# Substitutions at an antibody interface with a streptococcal YhcH/YjgK/YiaL protein

The target was a YhcH/YjgK/YiaL family protein from Streptococcus. Its binding site combined a largely hydrophobic helical patch with strands and charged loops. The binder was an antibody Fv, numbered sequentially along each chain.

Target sequence: MEFYPSIDHANKHVLLDLIKPILADLDLLNLETGMHPVNDDLYFNVIQYESTIEDQRVWESHRREYDVHYIISGEERIYHNFLNQMSLGNYDTESDWQEMTGQKASELVLLPGNVLIFDKEDAHKTGLKVTDSVMIKKIVFKIAM

Starting design: VH: EVKLLESGPGLVAPSESLSITCTISGFDVLITAVSWIRQPPGKGLEWLGVILILDIKYFNSLFKSRLSITRDNSKSQVFLEMDSLQTDDTAMYYCAKMNRHRVLNYWGQGTSVTVSS VL: EIVMTQSPKFMSTSIGDRVNITCKATQNIDKDLTWYQQKPGQSPQALIFLASKRNTGVPARFTGSGSGTDFTLTINNVKSEDLADYFCLQGNSDVQTFGSGTKLEIK

The two are predicted to dock like this:
Amino acid sequence: MEFYPSIDHANKHVLLDLIKPILADLDLLNLETGMHPVNDDLYFNVIQYESTIEDQRVWESHRREYDVHYIISGEERIYHNFLNQMSLGNYDTESDWQEMTGQKASELVLLPGNVLIFDKEDAHKTGLKVTDSVMIKKIVFKIAM
Amino acid sequence: EVKLLESGPGLVAPSESLSITCTISGFDVLITAVSWIRQPPGKGLEWLGVILILDIKYFNSLFKSRLSITRDNSKSQVFLEMDSLQTDDTAMYYCAKMNRHRVLNYWGQGTSVTVSS
Amino acid sequence: EIVMTQSPKFMSTSIGDRVNITCKATQNIDKDLTWYQQKPGQSPQALIFLASKRNTGVPARFTGSGSGTDFTLTINNVKSEDLADYFCLQGNSDVQTFGSGTKLEIK
Repeated sequence: MEFYPSIDHANKHVLLDLIKPILADLDLLNLETGMHPVNDDLYFNVIQYESTIEDQRVWESHRREYDVHYIISGEERIYHNFLNQMSLGNYDTESDWQEMTGQKASELVLLPGNVLIFDKEDAHKTGLKVTDSVMIKKIVFKIAM
Repeated sequence: EVKLLESGPGLVAPSESLSITCTISGFDVLITAVSWIRQPPGKGLEWLGVILILDIKYFNSLFKSRLSITRDNSKSQVFLEMDSLQTDDTAMYYCAKMNRHRVLNYWGQGTSVTVSS
Repeated sequence: EIVMTQSPKFMSTSIGDRVNITCKATQNIDKDLTWYQQKPGQSPQALIFLASKRNTGVPARFTGSGSGTDFTLTINNVKSEDLADYFCLQGNSDVQTFGSGTKLEIK
């Protein structure tokens, strides 16, 4: 798991070098929700939802894609643990989505412009409120391993 | 349009090393997953290994002790090296771009390598 | 490593026939199977991925089925351009493995 205050704080990071020019070309104020394909190895999802309590969110990980989270607006609490500390559920090959149960080992609060990277060892529970439920708009880049 | 081109030595003496270059073009290829495959004459396909983004590598266990896969992103090139060649290493060698579903969607034309005295 | 057993090794067929080619895995690979076609003197090309999804530009007469350990490529209404070798490839493990191949000849 890697956490950066902005895209510009990552020096010579391969994943961030891929997404930086994409971010620079986006009109974030008018960016439509949904899936946005870029090429065979890279797409991003624009997601908008209200943050909520942990009982309404699920633990997940990905086996074949890196996640890079970029907060456009709002604030989001995210729980993290290492995959080997979790009890694995179903895996969906097509969506590359591994469900699981377990306890957090750490947590983060993401603010606008923050960047968070997950690899295949990073179990995460997203969409959590910090203090009050707020609307979150974010980009999740999916980068093929 | 993605294109891959293999460049190799053609003829290699027994016990010598093989070096093949895969050049990728027609795509902004700072990073791509590249697999190496070979095909002995009249035989099937053998998967050799892959180099993923962030230089994570996996190798076929039969070849792992003799293989090296590296890349140079500034040149859009991936390199296959194999040590201690024998006559049964004679094959067509391919590089292929692997997508997020682990499908080899783009293949080079292959380069023929003959191991002979 | 996962072994892929492909059958038949060789098949001779006529234009308009239906052909079935099978792959069997030594362990559950879910839907992580890709079928490749290699025409004479050419590099392989992907036909079917995720066991049943046609790759871009692949004719509808090619269909894939199965999950787990048993997979089938079906070619309906065989045409002369289908003369090729056919291979399955499992992608379930980080180390991928090909089936042994099927040579399809057209009478």

All structures and outcomes were computed rather than measured. Each round was compared with the incumbent, the best design up to that point.

## Round 1

Heavy-chain Leu52Lys with light-chain Lys31Glu was predicted to hinder binding. The new lysine hydrogen-bonded to the backbone of target Met145, and the glutamate to target Thr93. However, heavy-chain Ile53 lost its backbone hydrogen bond with Met145.

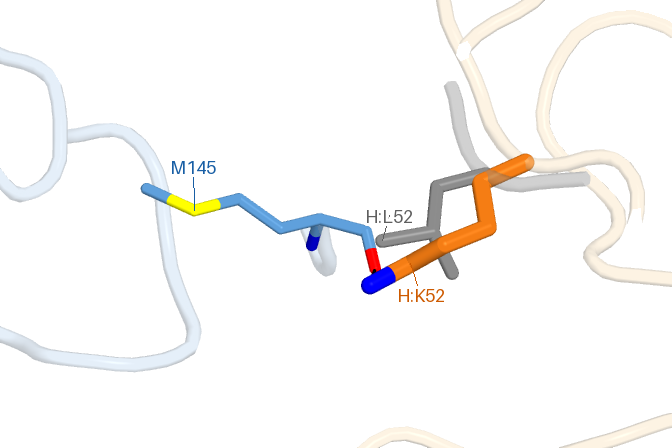
Heavy-chain Leu52Lys beside target Met145, with the old side chain gray, the new one orange and the target blue. These views use one predicted model apiece and draw its polar contacts as dashes; the discussion ignores those that don't recur across predictions.

## Round 2

The variant with light-chain Gly91Ala and Asn92Phe was expected to bind more tightly and became the incumbent. The alanine formed a backbone hydrogen bond to target Arg64, which glycine had only grazed, while the phenylalanine brushed target Arg63 and Arg64. Alanine may have steadied the loop, but neither substitution was tested alone.

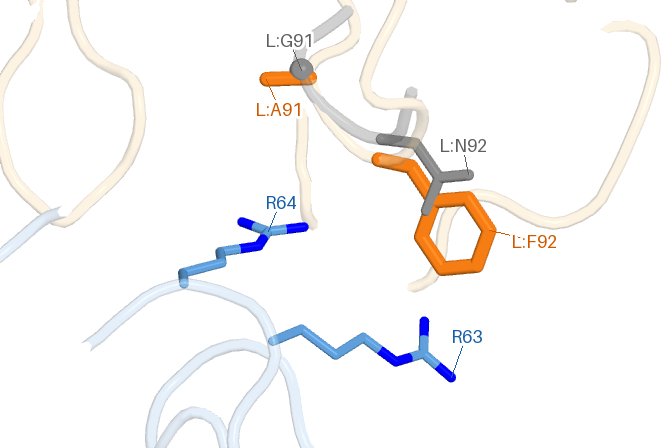
Light-chain Asn92Phe and Gly91Ala beside target Arg63 and Arg64.

## Round 3

With heavy-chain Leu54Gln and Tyr58Arg, predicted affinity worsened sharply. Glutamine hydrogen-bonded to target Tyr66 but gave up leucine's packing against that ring and target Val14. Arginine replaced a hydrogen bond to target Lys120 with a nearby like charge. Both lost hydrophobic contact and repulsion were plausible causes.

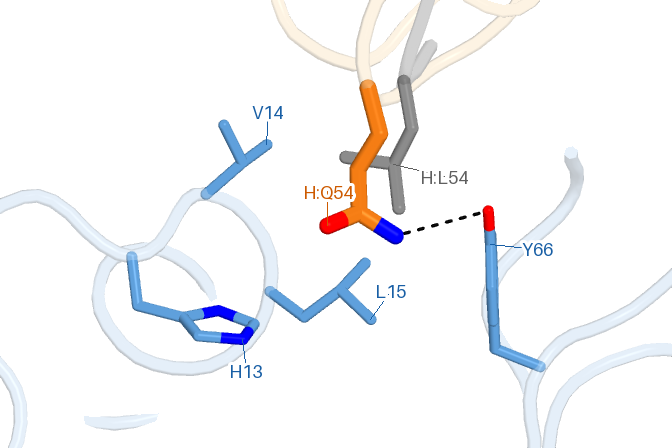
Heavy-chain Leu54Gln beside target Val14, Leu15 and Tyr66.

## Round 4

Heavy-chain Asp28Thr with light-chain Asp32Phe hindered modelled binding. The threonine lost only a glancing contact with target Asn39. The phenylalanine lay against target Arg64, Tyr91 and Thr93, but this apparently did not repay the loss of aspartate's salt bridge to Arg64.

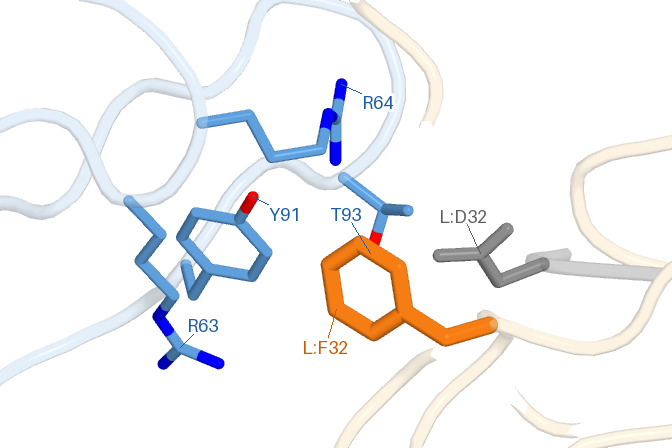
Light-chain Asp32Phe beside target Arg64, Tyr91 and Thr93.

## Round 5

The variant with heavy-chain Leu52Ile and Tyr106Asn and light-chain Asp32Ser was expected to bind more weakly. Isoleucine kept the contact with target Met145, while asparagine lost a faint one with target Asp40. Serine hydrogen-bonded to target Thr93 but surrendered the salt bridge to target Arg64, again suggesting that the charge mattered.

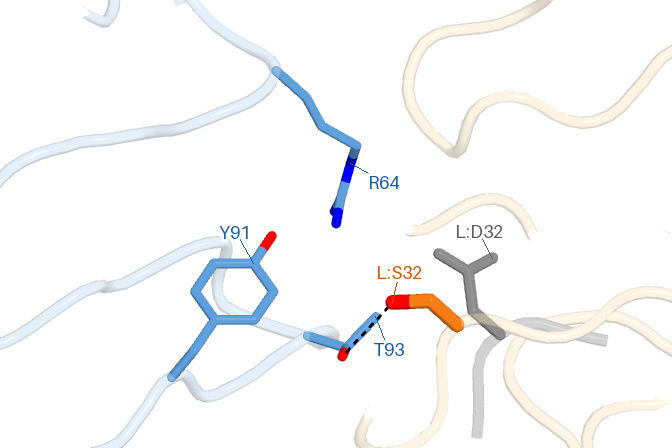
Light-chain Asp32Ser beside target Arg64, Tyr91 and Thr93.

## Round 6

With heavy-chain Leu52Phe and light-chain Asp94Arg, computed affinity fell steeply. Arginine bonded to the backbone of target Arg63 but lay against target Lys120, probably an unfavorable pairing of charges. Phenylalanine still met target Met145, yet heavy-chain Ile53 and Tyr58 lost their hydrogen bonds to the target.

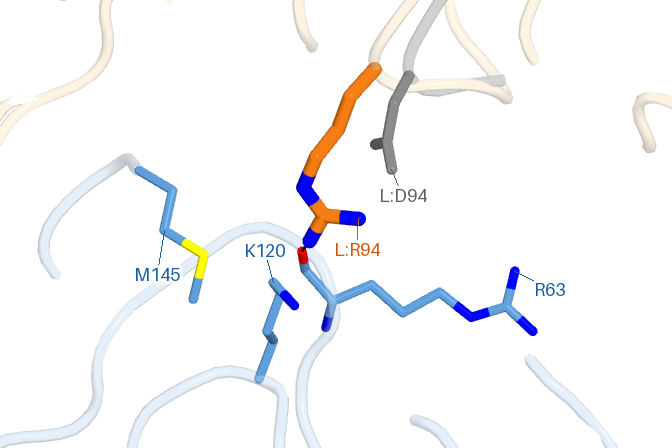
Light-chain Asp94Arg beside target Arg63, Lys120 and Met145.

## Round 7

Heavy-chain Ile31Tyr, Ala33Gly and His101Tyr together were predicted to be roughly binding-neutral and were not kept. Heavy-chain Tyr31 added contact with target Leu18 and a hydrogen bond to the backbone of target Val14; the other two positions remained peripheral. Heavy-chain Lys97 merely switched its salt bridge from target Asp41 to Asp40.

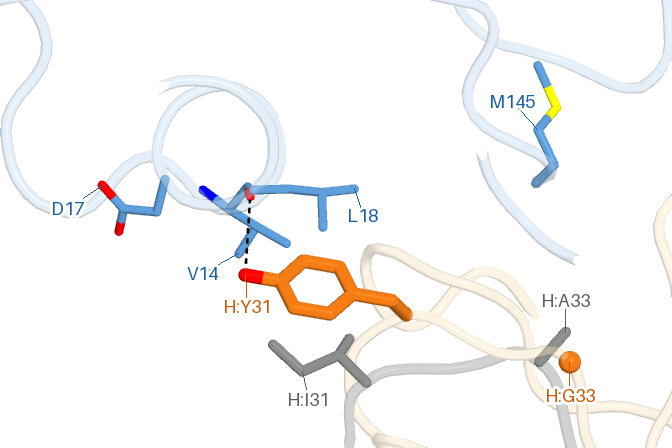
Heavy-chain Ile31Tyr and Ala33Gly beside target Val14, Leu18 and Met145.

## Round 8

The variant with heavy-chain Val29Leu, Leu52Arg and His101Lys was expected to bind more weakly. The new leucine made no steady contact, and the lysine bonded to the backbone of target Glu94. Arginine still rested on target Met145, but heavy-chain Ile53 again lost its backbone bond there.

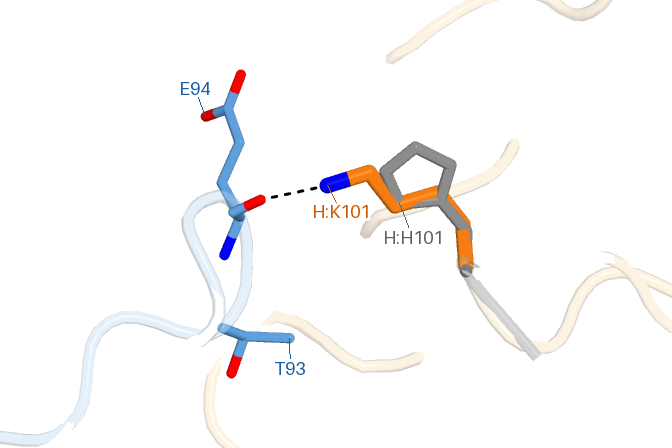
Heavy-chain His101Lys beside target Thr93 and Glu94.

## Round 9

With heavy-chain Ile31Pro and Arg100Pro, predicted affinity worsened. The first proline loosened contact with target Val14. The second gained a backbone bond to target Arg64 but lost arginine's packing on target Tyr43 and salt bridge to target Glu65. Proline probably lacked the reach these positions needed.

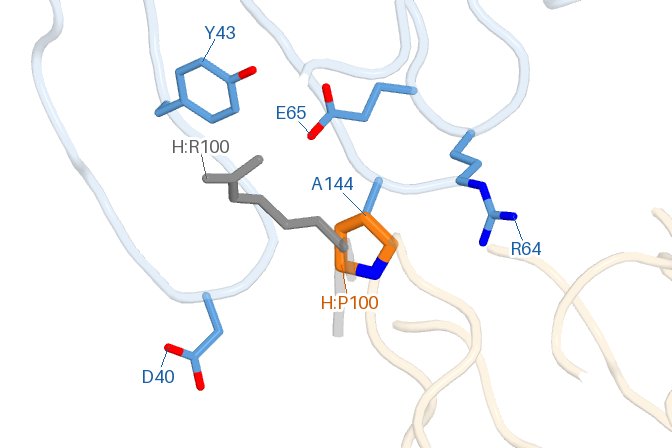
Heavy-chain Arg100Pro beside target Tyr43, Arg64, Glu65 and Ala144.

## Round 10

Heavy-chain Ile31Tyr and Thr32Ser with light-chain Asp30Tyr were predicted to help binding, and all were carried forward. Heavy-chain Tyr31 spanned target Val14 and Leu18, while serine gave up a hydrogen bond to target Asp41. Light-chain Tyr30 traded a hydrogen bond to target Thr93 for packing on target Tyr91 and removed a like charge near target Asp92. That relief may have contributed, since the combination containing heavy-chain Ile31Tyr in round 7 had brought no gain.

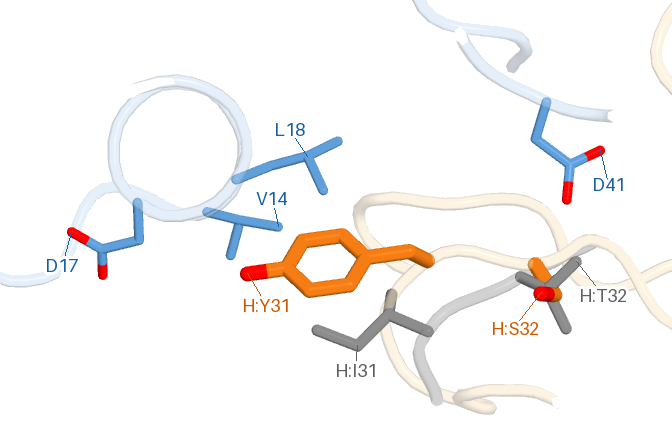
Heavy-chain Ile31Tyr and Thr32Ser beside target Val14, Leu18 and Asp41.

## Round 11

The variant with heavy-chain Leu54Val and Asn99Asp and light-chain Phe92Pro was expected to bind far more weakly. Valine no longer reached target Val14 and Leu15, and proline lost the packing that phenylalanine by now made on target Arg63 and Tyr91. The aspartate placed a negative charge near target Asp41. Any of these could have been costly.

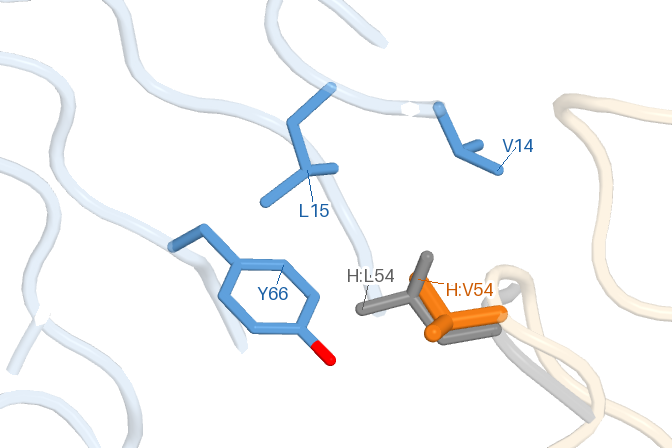
Heavy-chain Leu54Val beside target Val14, Leu15 and Tyr66.

## Round 12

With heavy-chain Ser32Glu and light-chain Phe92Val, modelled affinity worsened greatly. Glutamate lost serine's faint contact with target Asp41, and valine only skimmed target Arg63 and missed target Tyr91. This supported, without isolating, a role for the aromatic ring.

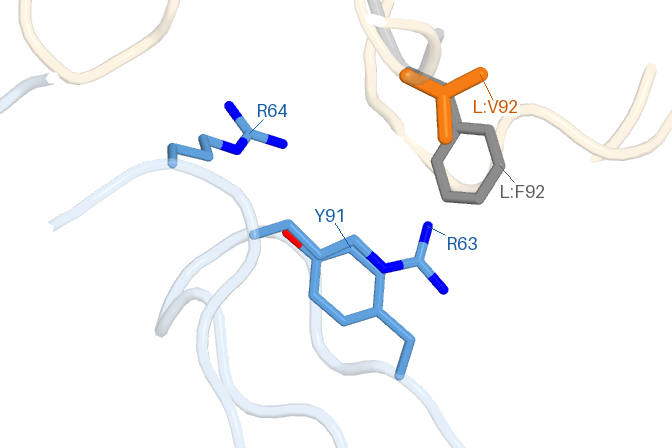
Light-chain Phe92Val beside target Arg63, Arg64 and Tyr91.

## Round 13

Heavy-chain Ser32Gly, Ile53Phe and Tyr58Glu together hindered predicted binding. Glycine changed little at the interface. Phenylalanine reached target Leu15 and Ile143 but lost the backbone bond to target Met145. Glutamate, despite its complementary charge, failed to replace tyrosine's bond to target Lys120, perhaps because it was too short.

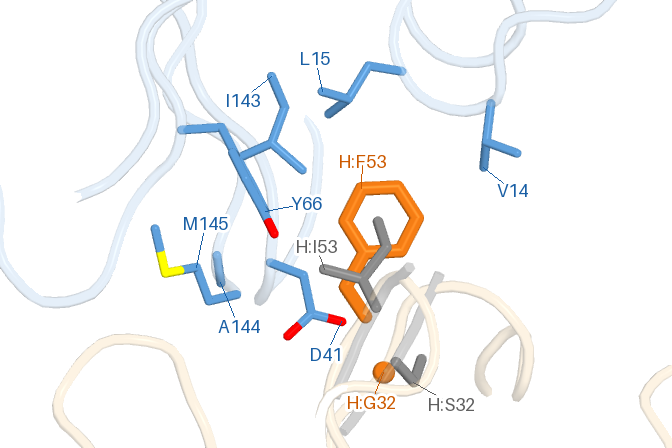
Heavy-chain Ile53Phe and Ser32Gly beside target Leu15, Asp41, Ile143 and Met145.

## Round 14

The variant with heavy-chain Leu52Lys and His101Tyr was expected to bind about as tightly as the incumbent, which stayed. Lysine bonded to the backbone of target Met145 as heavy-chain Ile53 lost its own bond there, and tyrosine remained peripheral. The loss was thus tolerable here, possibly offset by new polar contacts with target Asp40 and Asp41.

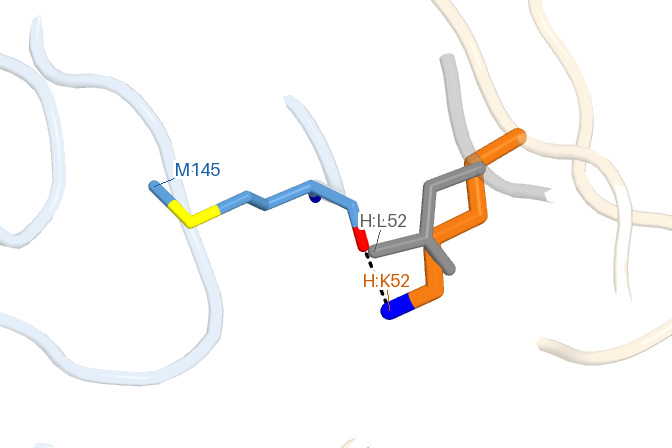
Heavy-chain Leu52Lys beside target Met145.

## Round 15

With heavy-chain Leu30Lys and His101Tyr, computed affinity was roughly maintained, and neither was kept. Lysine exchanged packing on target Val14 for a salt bridge to target Asp17, apparently an even trade. Tyrosine, like histidine, only grazed target Arg64 and Glu94.

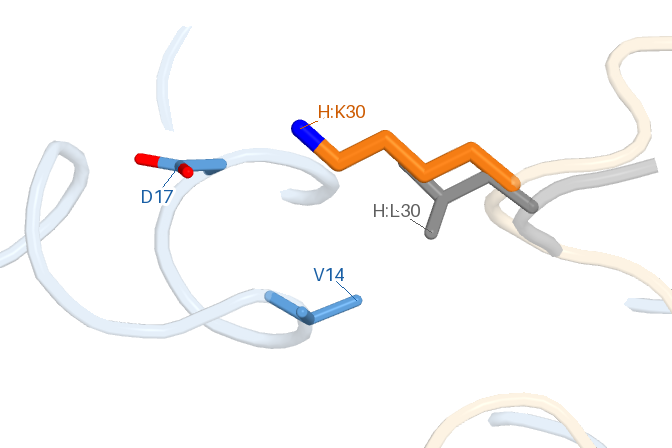
Heavy-chain Leu30Lys beside target Val14 and Asp17.

## Round 16

Heavy-chain Ile56Val with light-chain Phe92Trp was predicted to be about binding-neutral, leaving the incumbent in place. Valine, like isoleucine, scarcely met target Tyr66. Tryptophan preserved the packing on target Arg63 and Tyr91 and added a backbone bond to Arg63, suggesting room for a larger ring.

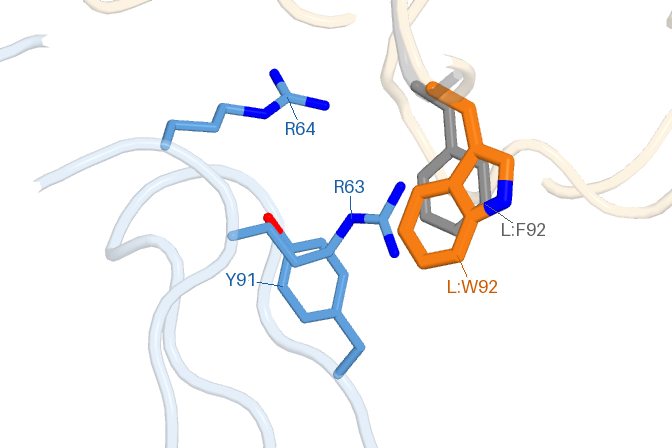
Light-chain Phe92Trp beside target Arg63, Arg64 and Tyr91.

## Round 17

The variant with heavy-chain Arg100Gln and light-chain Phe92Tyr and Asp94Asn was expected to bind far more weakly. Tyrosine retained the aromatic contacts, making the other substitutions likelier causes. Glutamine loosened the packing on target Asp40 and Tyr43, while target Lys120 lost both its salt bridge to light-chain Asp94 and its hydrogen bond to heavy-chain Tyr58.

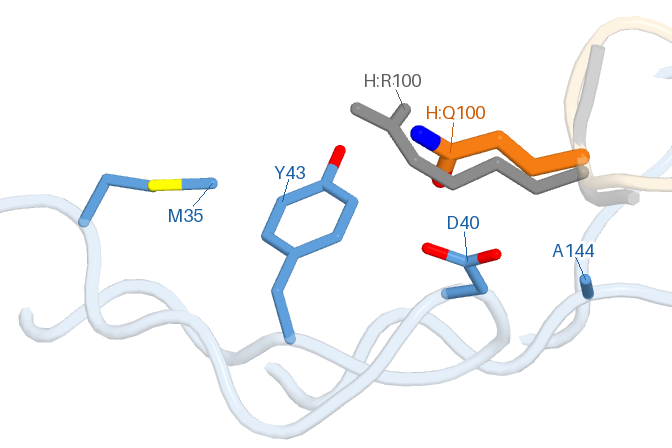
Heavy-chain Arg100Gln beside target Asp40, Tyr43 and Ala144.

## Final design

The best design came from round 10 and was predicted, with a confidently modelled interface, to bind far better than the start. It carried heavy-chain Ile31Tyr and Thr32Ser and light-chain Asp30Tyr, Gly91Ala and Asn92Phe.

Final sequence: VH: EVKLLESGPGLVAPSESLSITCTISGFDVLYSAVSWIRQPPGKGLEWLGVILILDIKYFNSLFKSRLSITRDNSKSQVFLEMDSLQTDDTAMYYCAKMNRHRVLNYWGQGTSVTVSS VL: EIVMTQSPKFMSTSIGDRVNITCKATQNIYKDLTWYQQKPGQSPQALIFLASKRNTGVPARFTGSGSGTDFTLTINNVKSEDLADYFCLQAFSDVQTFGSGTKLEIK

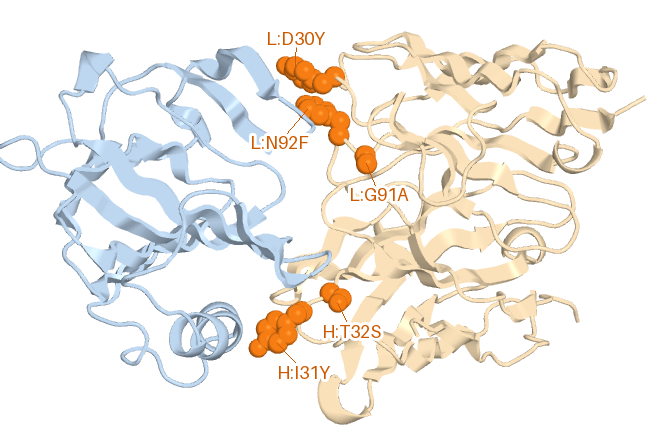
The final complex, with the target pale blue, the binder pale orange and side chains that differ from the start as orange spheres.

## What the predictions favored

Because substitutions came in groups, the preferences at single positions were inferred. The predictions favored hydrophobic cover of target Val14, Leu15, Leu18, Tyr66 and Met145, supplied by heavy-chain Tyr31, Leu52, Ile53 and Leu54. They also favored aromatic rings at light-chain positions 30 and 92 against target Tyr91, and a long side chain such as heavy-chain Arg100 against target Tyr43.

The target's basic loop residues were best met by acids and hydrogen-bonding partners: light-chain Asp32 for target Arg64, and light-chain Asp94 with heavy-chain Tyr58 for target Lys120. Heavy-chain positions 30, 56 and 101 tolerated some variation. The changes to avoid were removing those two aspartates, placing positive charge beside target Lys120, shortening heavy-chain Arg100, making heavy-chain Leu54 smaller or polar, and giving up the ring at light-chain position 92.